# Designing a minibinder for the RNA-binding protein 15B SPOC domain

The target is the SPOC domain of mouse putative RNA-binding protein 15B.

Target sequence: LSEYAQTLQLGWNGLLVLKNSCFPTSMHILEGDQGVISGLLKDHPSGSKLTQLKIAQRLRLDQPKLDEVTRRIKQGSPNGYAVLLAIQSTPSGPGAEGMPVVEPGLQRRLLRNLVSYLKQKQAAGVISLPVGGSKGRDNTGMLYAFPPCDFSQQYLQSALRTLGKLEEEHMVIVIVRDT

Starting binder sequence: GISLEEIRREEDEIDVLFLEYYDKSDELKELFGQAFRIYDRLGPEDEENRRRLRRIYRRIRRVVRRLQ

All structures and binding outcomes here are computed predictions, not experimental measurements.

## The first helix and its adjoining loop

Candidate 1 makes D15I and F18I in the binder's first helix. D15 forms salt bridges with target K19 and K121 and a hydrogen bond with Y117, while F18 rests against target S116, Y117 and Q120. Is binding up, down or flat?

Result: Predicted binding is far down, and the starting design stays. No reliable pose emerges, so the cause is uncertain, though isoleucine cannot replace aspartate's pairing with two lysines.

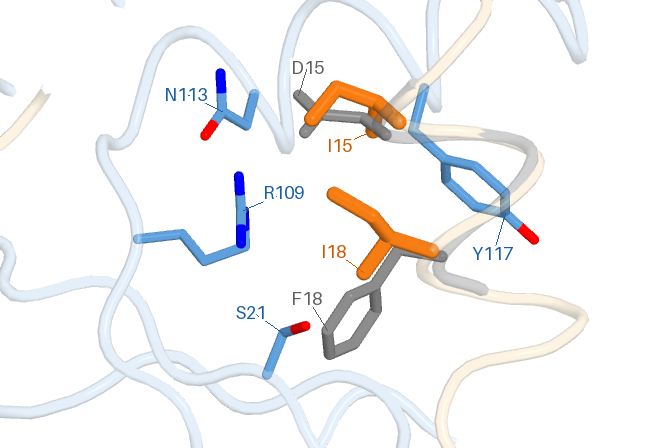
D15I and F18I near target S21, R109, N113 and Y117, with the old binder laid onto the new pose, old side chains gray, new ones orange and target residues blue. Only one of the repeated predictions is pictured each time, with dashes for its possible hydrogen bonds; the discussion ignores those that don't recur across predictions.

Candidate 2 combines F18Q with Y22G in the binder's loop. Both original rings lie against target S116 and Q120; F18 also touches target Y117, and Y22 hydrogen-bonds to target Q120. Would this variant outcompete the starting design?

Result: Yes, by a wide predicted margin, and both changes carry forward. Binder Q18 still touches target Y117, and both Q18 and the G22 backbone hydrogen-bond to target Q120. This polar surface may suit smaller, polar partners better than rings, though neither change can be credited alone.

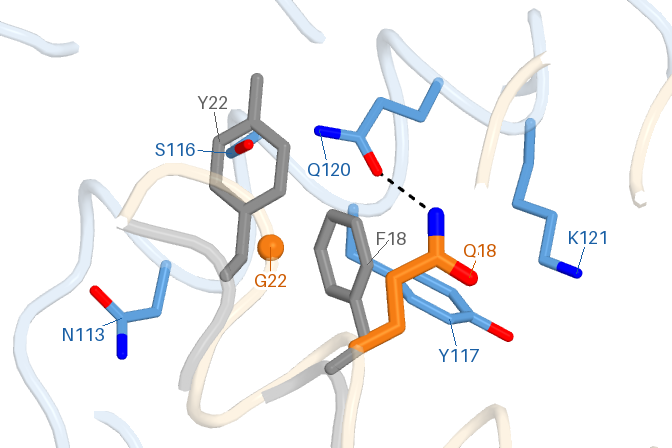
F18Q and Y22G with target N113, S116, Y117, Q120 and K121.

## The second helix near target R58

Candidate 3 makes R37Y and D40N. Binder R37 has no lasting target contact, while D40 forms a salt bridge with target R58. Do these changes do anything to binding?

Result: Yes, they greatly weaken predicted binding and are dropped. Binder Y37 finds no steady partner, N40 only grazes target R60, and binder R41 loses its hydrogen bond to target Q122. The lost polar contacts may contribute, but the two changes are not separated.

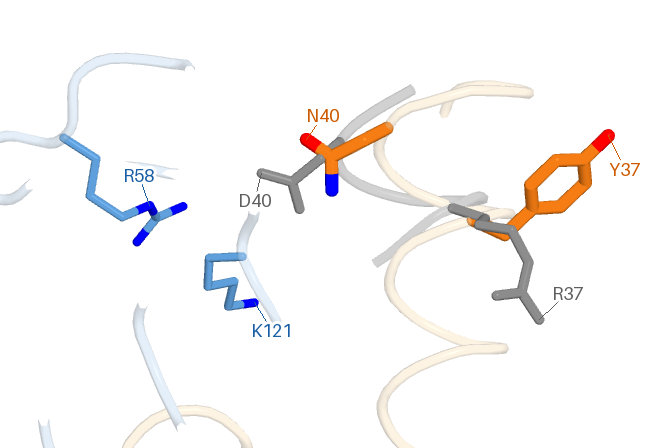
D40N and R37Y with target R58 and K121.

## Around target Y117 and Q120

Candidate 4 makes Q18F, G22Q and K29R. Binder Q18 and G22 hydrogen-bond to target Q120, which binder K29 only brushes. Does the variant retain, exceed or fall short of the binding of the best design so far?

Result: It falls far short in the prediction. Binder F18 lies against target S116, Y117 and Q120, binder Q22 hydrogen-bonds to target N113 and S116, and binder R29 has no steady partner. These contacts apparently fail to offset losses that include both hydrogen bonds to target Q120 and binder E20's salt bridge to target R109.

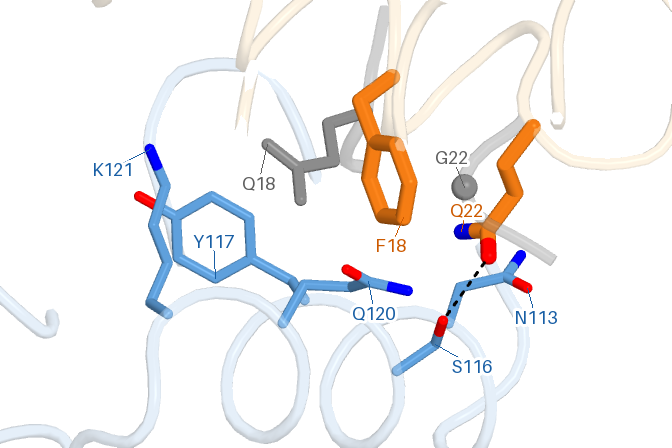
Q18F and G22Q with target N113, S116, Y117, Q120 and K121.

Candidate 5 changes the same three neighbours of target Q120, through Q18E, G22Q and K29L. How does this alter affinity?

Result: It probably lowers it greatly, according to the prediction. The complex cannot be modelled with confidence, so contacts offer no explanation.

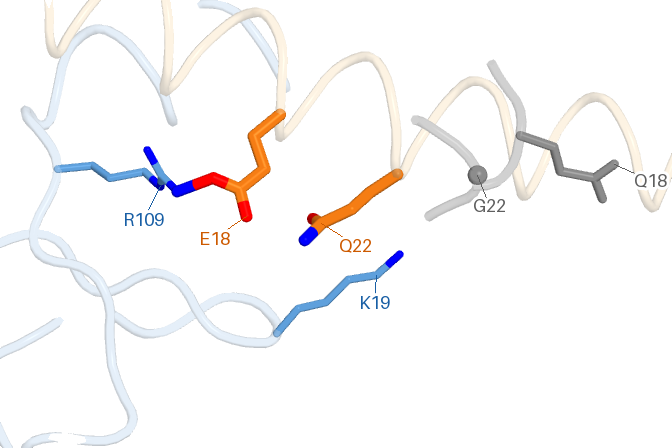
Q18E and G22Q near target K19 and R109, with the old binder laid onto the new pose.

Candidate 6 makes D12W, L19V and F36N. Binder D12 pairs with target K19, binder L19 nestles against target L18, K19 and Y117, and binder F36 touches target K121 and Q122. True or false: would these changes boost affinity?

Result: False; predicted affinity drops sharply. Binder W12 rests on target L18 and K19 without a salt bridge, V19 touches target F23 and Y117, and binder N36 hydrogen-bonds to target K121 and the Q120 backbone. Losing the charge at position 12 and shortening the side chain at 19 are both plausible costs.

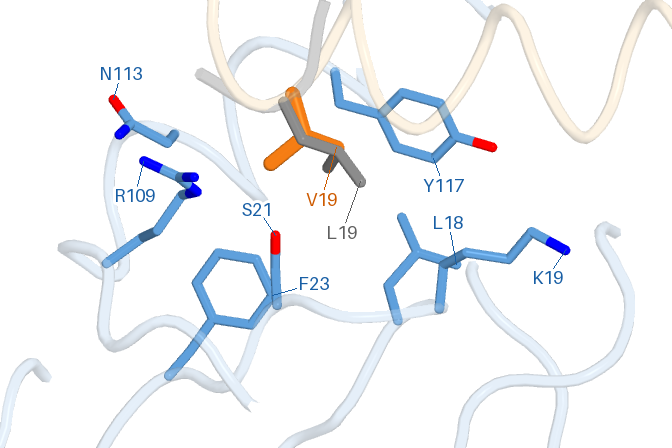
L19V with target L18, K19, S21, F23, R109, N113 and Y117.

Candidate 7 makes Q18F and K24D. Binder Q18 touches target Y117 and hydrogen-bonds to Q120, while K24, in the binder's loop, has no steady contact. Is binding up, down or flat?

Result: Far down, as computed. Binder F18 lies on target S116 and Y117, and binder D24 stays unengaged. Hydrogen bonds from binder positions 18 and 22 to target Q120 disappear, as does binder D15's bond to target Y117. The ring may disturb this polar network, although K24D could contribute.

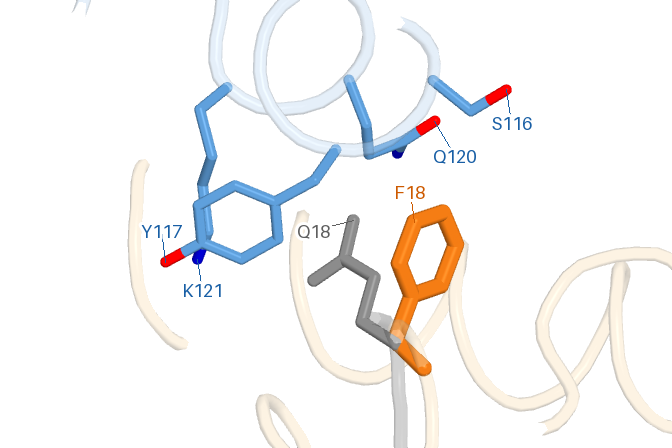
Q18F with target S116, Y117, Q120 and K121.

Candidate 8 pairs V16I with Q18F. Binder V16 skims target K19 and N20, and binder Q18 contacts target Y117 and Q120. Would this variant outcompete the best design so far?

Result: No, it is predicted to lose. Binder I16 touches target K19, and binder F18 meets target S116, Y117 and Q120. Target Q120 gains a backbone hydrogen bond with binder K29 but loses its bonds to positions 18 and 22. Phenylalanine has now lost alongside different companions, suggesting that position 18 prefers glutamine.

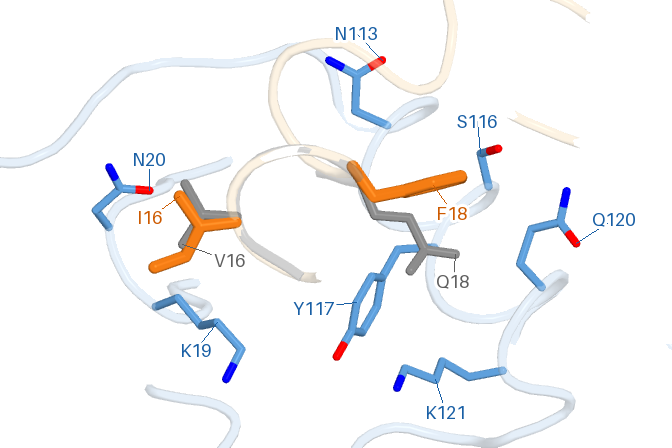
Q18F and V16I with target K19, N20, N113, S116, Y117, Q120 and K121.

## The loop beside target R112 and S116

Candidate 9 makes G22Y and D23E. Binder G22 hydrogen-bonds through its backbone to target Q120, while binder D23 forms a salt bridge with target R112 and touches S116. Do these changes affect binding at all?

Result: Yes, modelled binding is much weaker. Binder Y22 lies on target S116 and Q120, and binder E23 keeps the salt bridge while hydrogen-bonding to target S116. Elsewhere, binder L19 loses its backbone hydrogen bond to target N113. A bulkier loop may gain local contacts while shifting the rest of the binder.

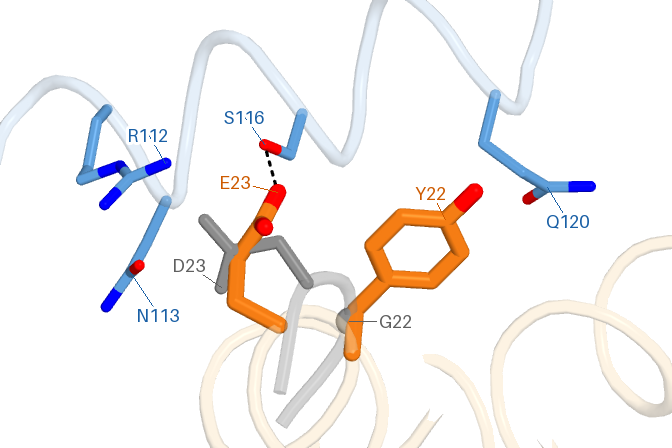
D23E and G22Y with target R112, N113, S116 and Q120.

Candidate 10 makes G22F, D23E and D26P. Binder G22 and D23 engage target Q120 and R112 respectively, while D26, in the binder's second helix, has no steady contact. Does the variant retain, exceed or fall short of the binding of the best design so far?

Result: Predicted binding falls far short. Binder F22 touches target Q120, and binder E23 hydrogen-bonds to target S116 without pairing with R112. Bulk at position 22 is again a suspect, and proline could also distort the helix.

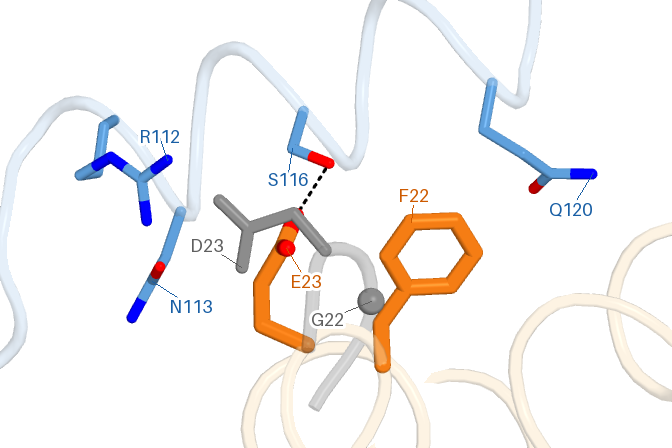
D23E and G22F with target R112, N113, S116 and Q120.

## Both helices, from target K19 to K121

Candidate 11 makes D12W, L19V and F36H. Binder D12 pairs with target K19, L19 sits against target L18, K19 and Y117, and F36 rests on target K121 and Q122. How does affinity change?

Result: It is expected to fall steeply, and no dependable pose shows why. Candidate 6 shares D12W and L19V, which casts suspicion on that pair, though both candidates also replace F36.

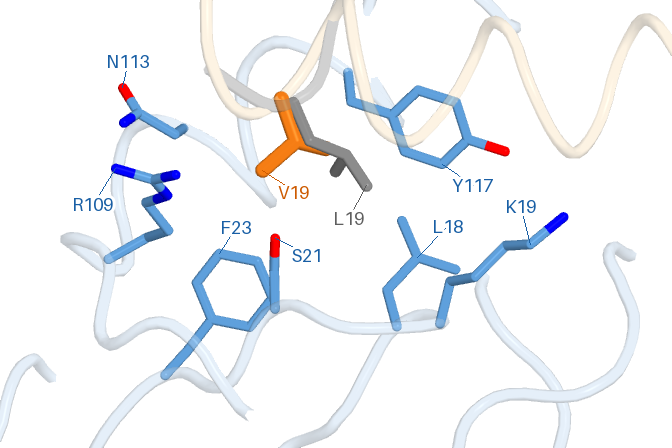
L19V with target L18, K19, S21, F23, R109, N113 and Y117.

Candidate 12 makes V16N, D26E and D40N. Binder V16 grazes target K19 and N20, binder D26 has no steady partner, and D40 pairs with target R58. True or false: would these changes boost affinity?

Result: True; predicted affinity rises slightly, and all three carry forward. Binder N16 hydrogen-bonds to the backbone of target N20, which valine's side chain cannot do, and binder L19 gains contact with target L114. Binder E26 stays unengaged, and N40 only brushes target R58 and K121. The new contacts may offset the lost salt bridge. D40N is tolerated here, hinting that R37Y contributes to candidate 3's loss.

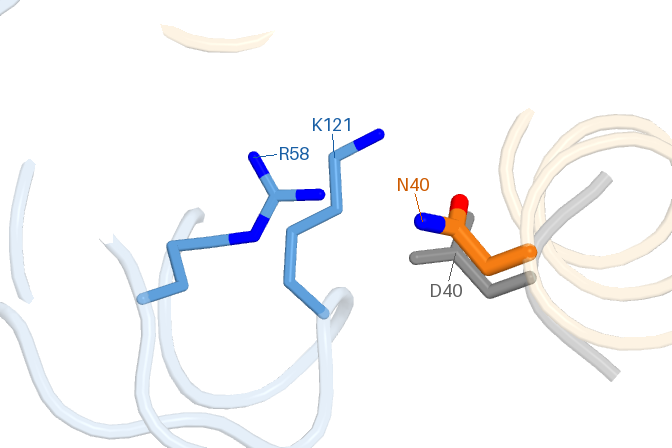
D40N with target R58 and K121.

Candidate 13 makes D15E, G22Y and F32Q. Binder D15 engages target K19, Y117 and K121. Binder G22 hydrogen-bonds to target Q120, which binder F32 just reaches. Is binding up, down or flat?

Result: Far down in the prediction, with no trustworthy pose to explain it. The loss fits earlier ones with larger residues at position 22, but either other change could matter.

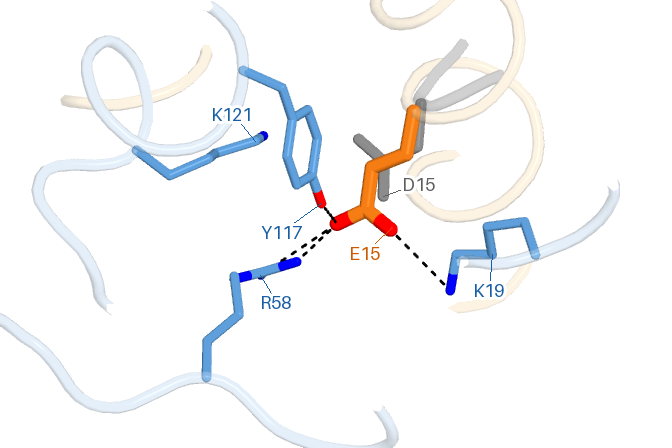
D15E with target K19, R58, Y117 and K121.

Candidate 14 makes D15E, Q18E and F36Q. Binder D15 bridges target K19 and K121, Q18 hydrogen-bonds to target Q120, and F36 touches target K121 and Q122. Would this variant outcompete the best design so far?

Result: No, it is predicted to lose heavily. Binder E15 forms salt bridges with target K19, R58 and K121, while binder E18 pairs with target K121 and binder Q36 hydrogen-bonds to it. Binder G22 loses its bond to target Q120, and binder K24 nears the like-charged target R112. The contacts do not clearly explain the loss; added salt bridges need not mean tighter predicted binding.

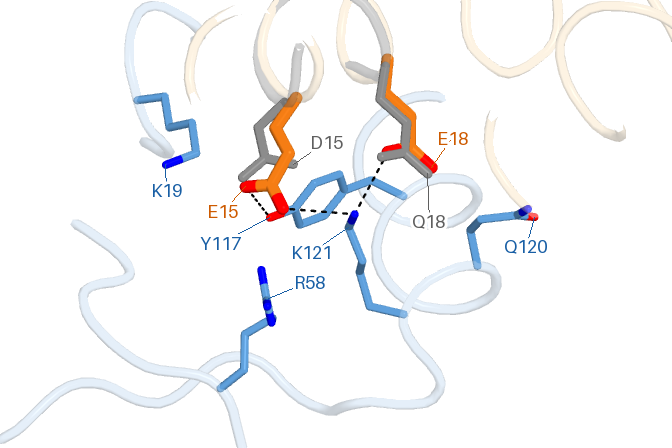
D15E and Q18E with target K19, R58, Y117, Q120 and K121.

Candidate 15 makes L19Y, F36W and R41Q. Binder L19 sits among target L18, K19, L114 and Y117, and binder F36 rests on target K121 and Q122. Binder R41 hydrogen-bonds to target Q122, near the target's like-charged R60. Do these changes do anything to binding?

Result: Yes, computed binding weakens greatly. The larger rings may not fit, but without a reliable pose this remains a guess.

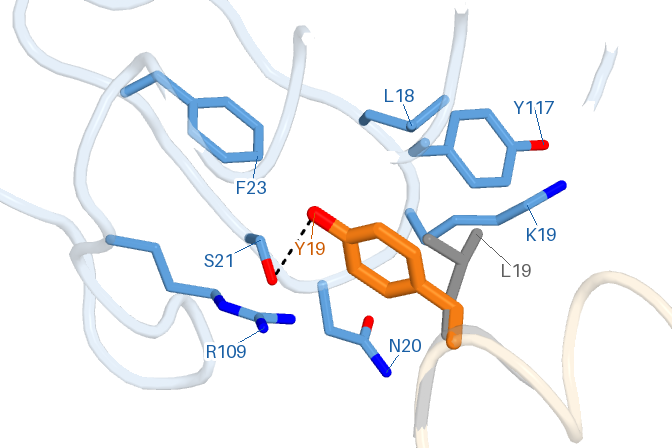
L19Y near target L18, K19, N20, S21, F23, R109 and Y117, with the old binder laid onto the new pose.

Candidate 16 makes E11Y, F36Q and N40Y. Binder E11 forms a salt bridge with target K121, F36 touches target K121 and Q122, and N40 grazes target R58 and K121. Does the variant retain, exceed or fall short of the binding of the best design so far?

Result: It slightly exceeds it in the prediction, and all three changes are kept. Binder Y11 hydrogen-bonds to target K121, Q36 to the backbone of target Q120, and Y40 to target R58. Together these may outweigh the loss of the salt bridge and of binder G22's hydrogen bond. F36Q is tolerated here, which points toward the glutamates as candidate 14's problem.

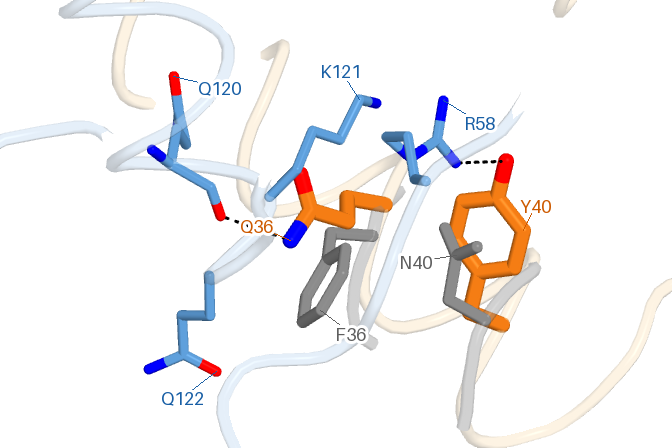
F36Q and N40Y with target R58, Q120, K121 and Q122.

## The whole interface

Candidate 16 is the best design overall, with a confidently modelled interface and far better predicted binding than the start. It carries E11Y, V16N, F18Q, Y22G, D26E, F36Q and D40Y.

Final binder sequence: GISLEEIRREYDEIDNLQLEYGDKSEELKELFGQAQRIYYRLGPEDEENRRRLRRIYRRIRRVVRRLQ

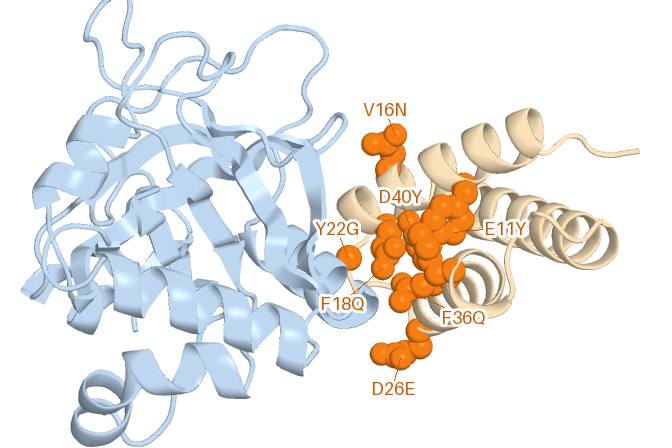
The final complex, with the target pale blue, the binder pale orange and side chains that differ from the start as orange spheres.

The predictions favor a first helix that offers acids to the target's basic residues: binder D12 to target K19, D15 to target K121, and E20 to target R109. Binder D15 also hydrogen-bonds to target Y117, while leucine at binder position 19 fits among target L18, K19, S21, L114 and Y117.

The largest predicted gain comes with glutamine at binder position 18 and glycine at 22 together, beside target Q120. Glycine's small size may matter more than its hydrogen bond, which the final design lacks. Slight gains accompany neutral hydrogen-bonding side chains: asparagine at 16, glutamine at 36, and tyrosine at 11 and 40.

The predictions disfavor designs that replace binder D15, put valine or tyrosine at 19, use phenylalanine or glutamate at 18, or add a large side chain at 22. Every candidate combines changes, so these preferences for individual positions remain inferences.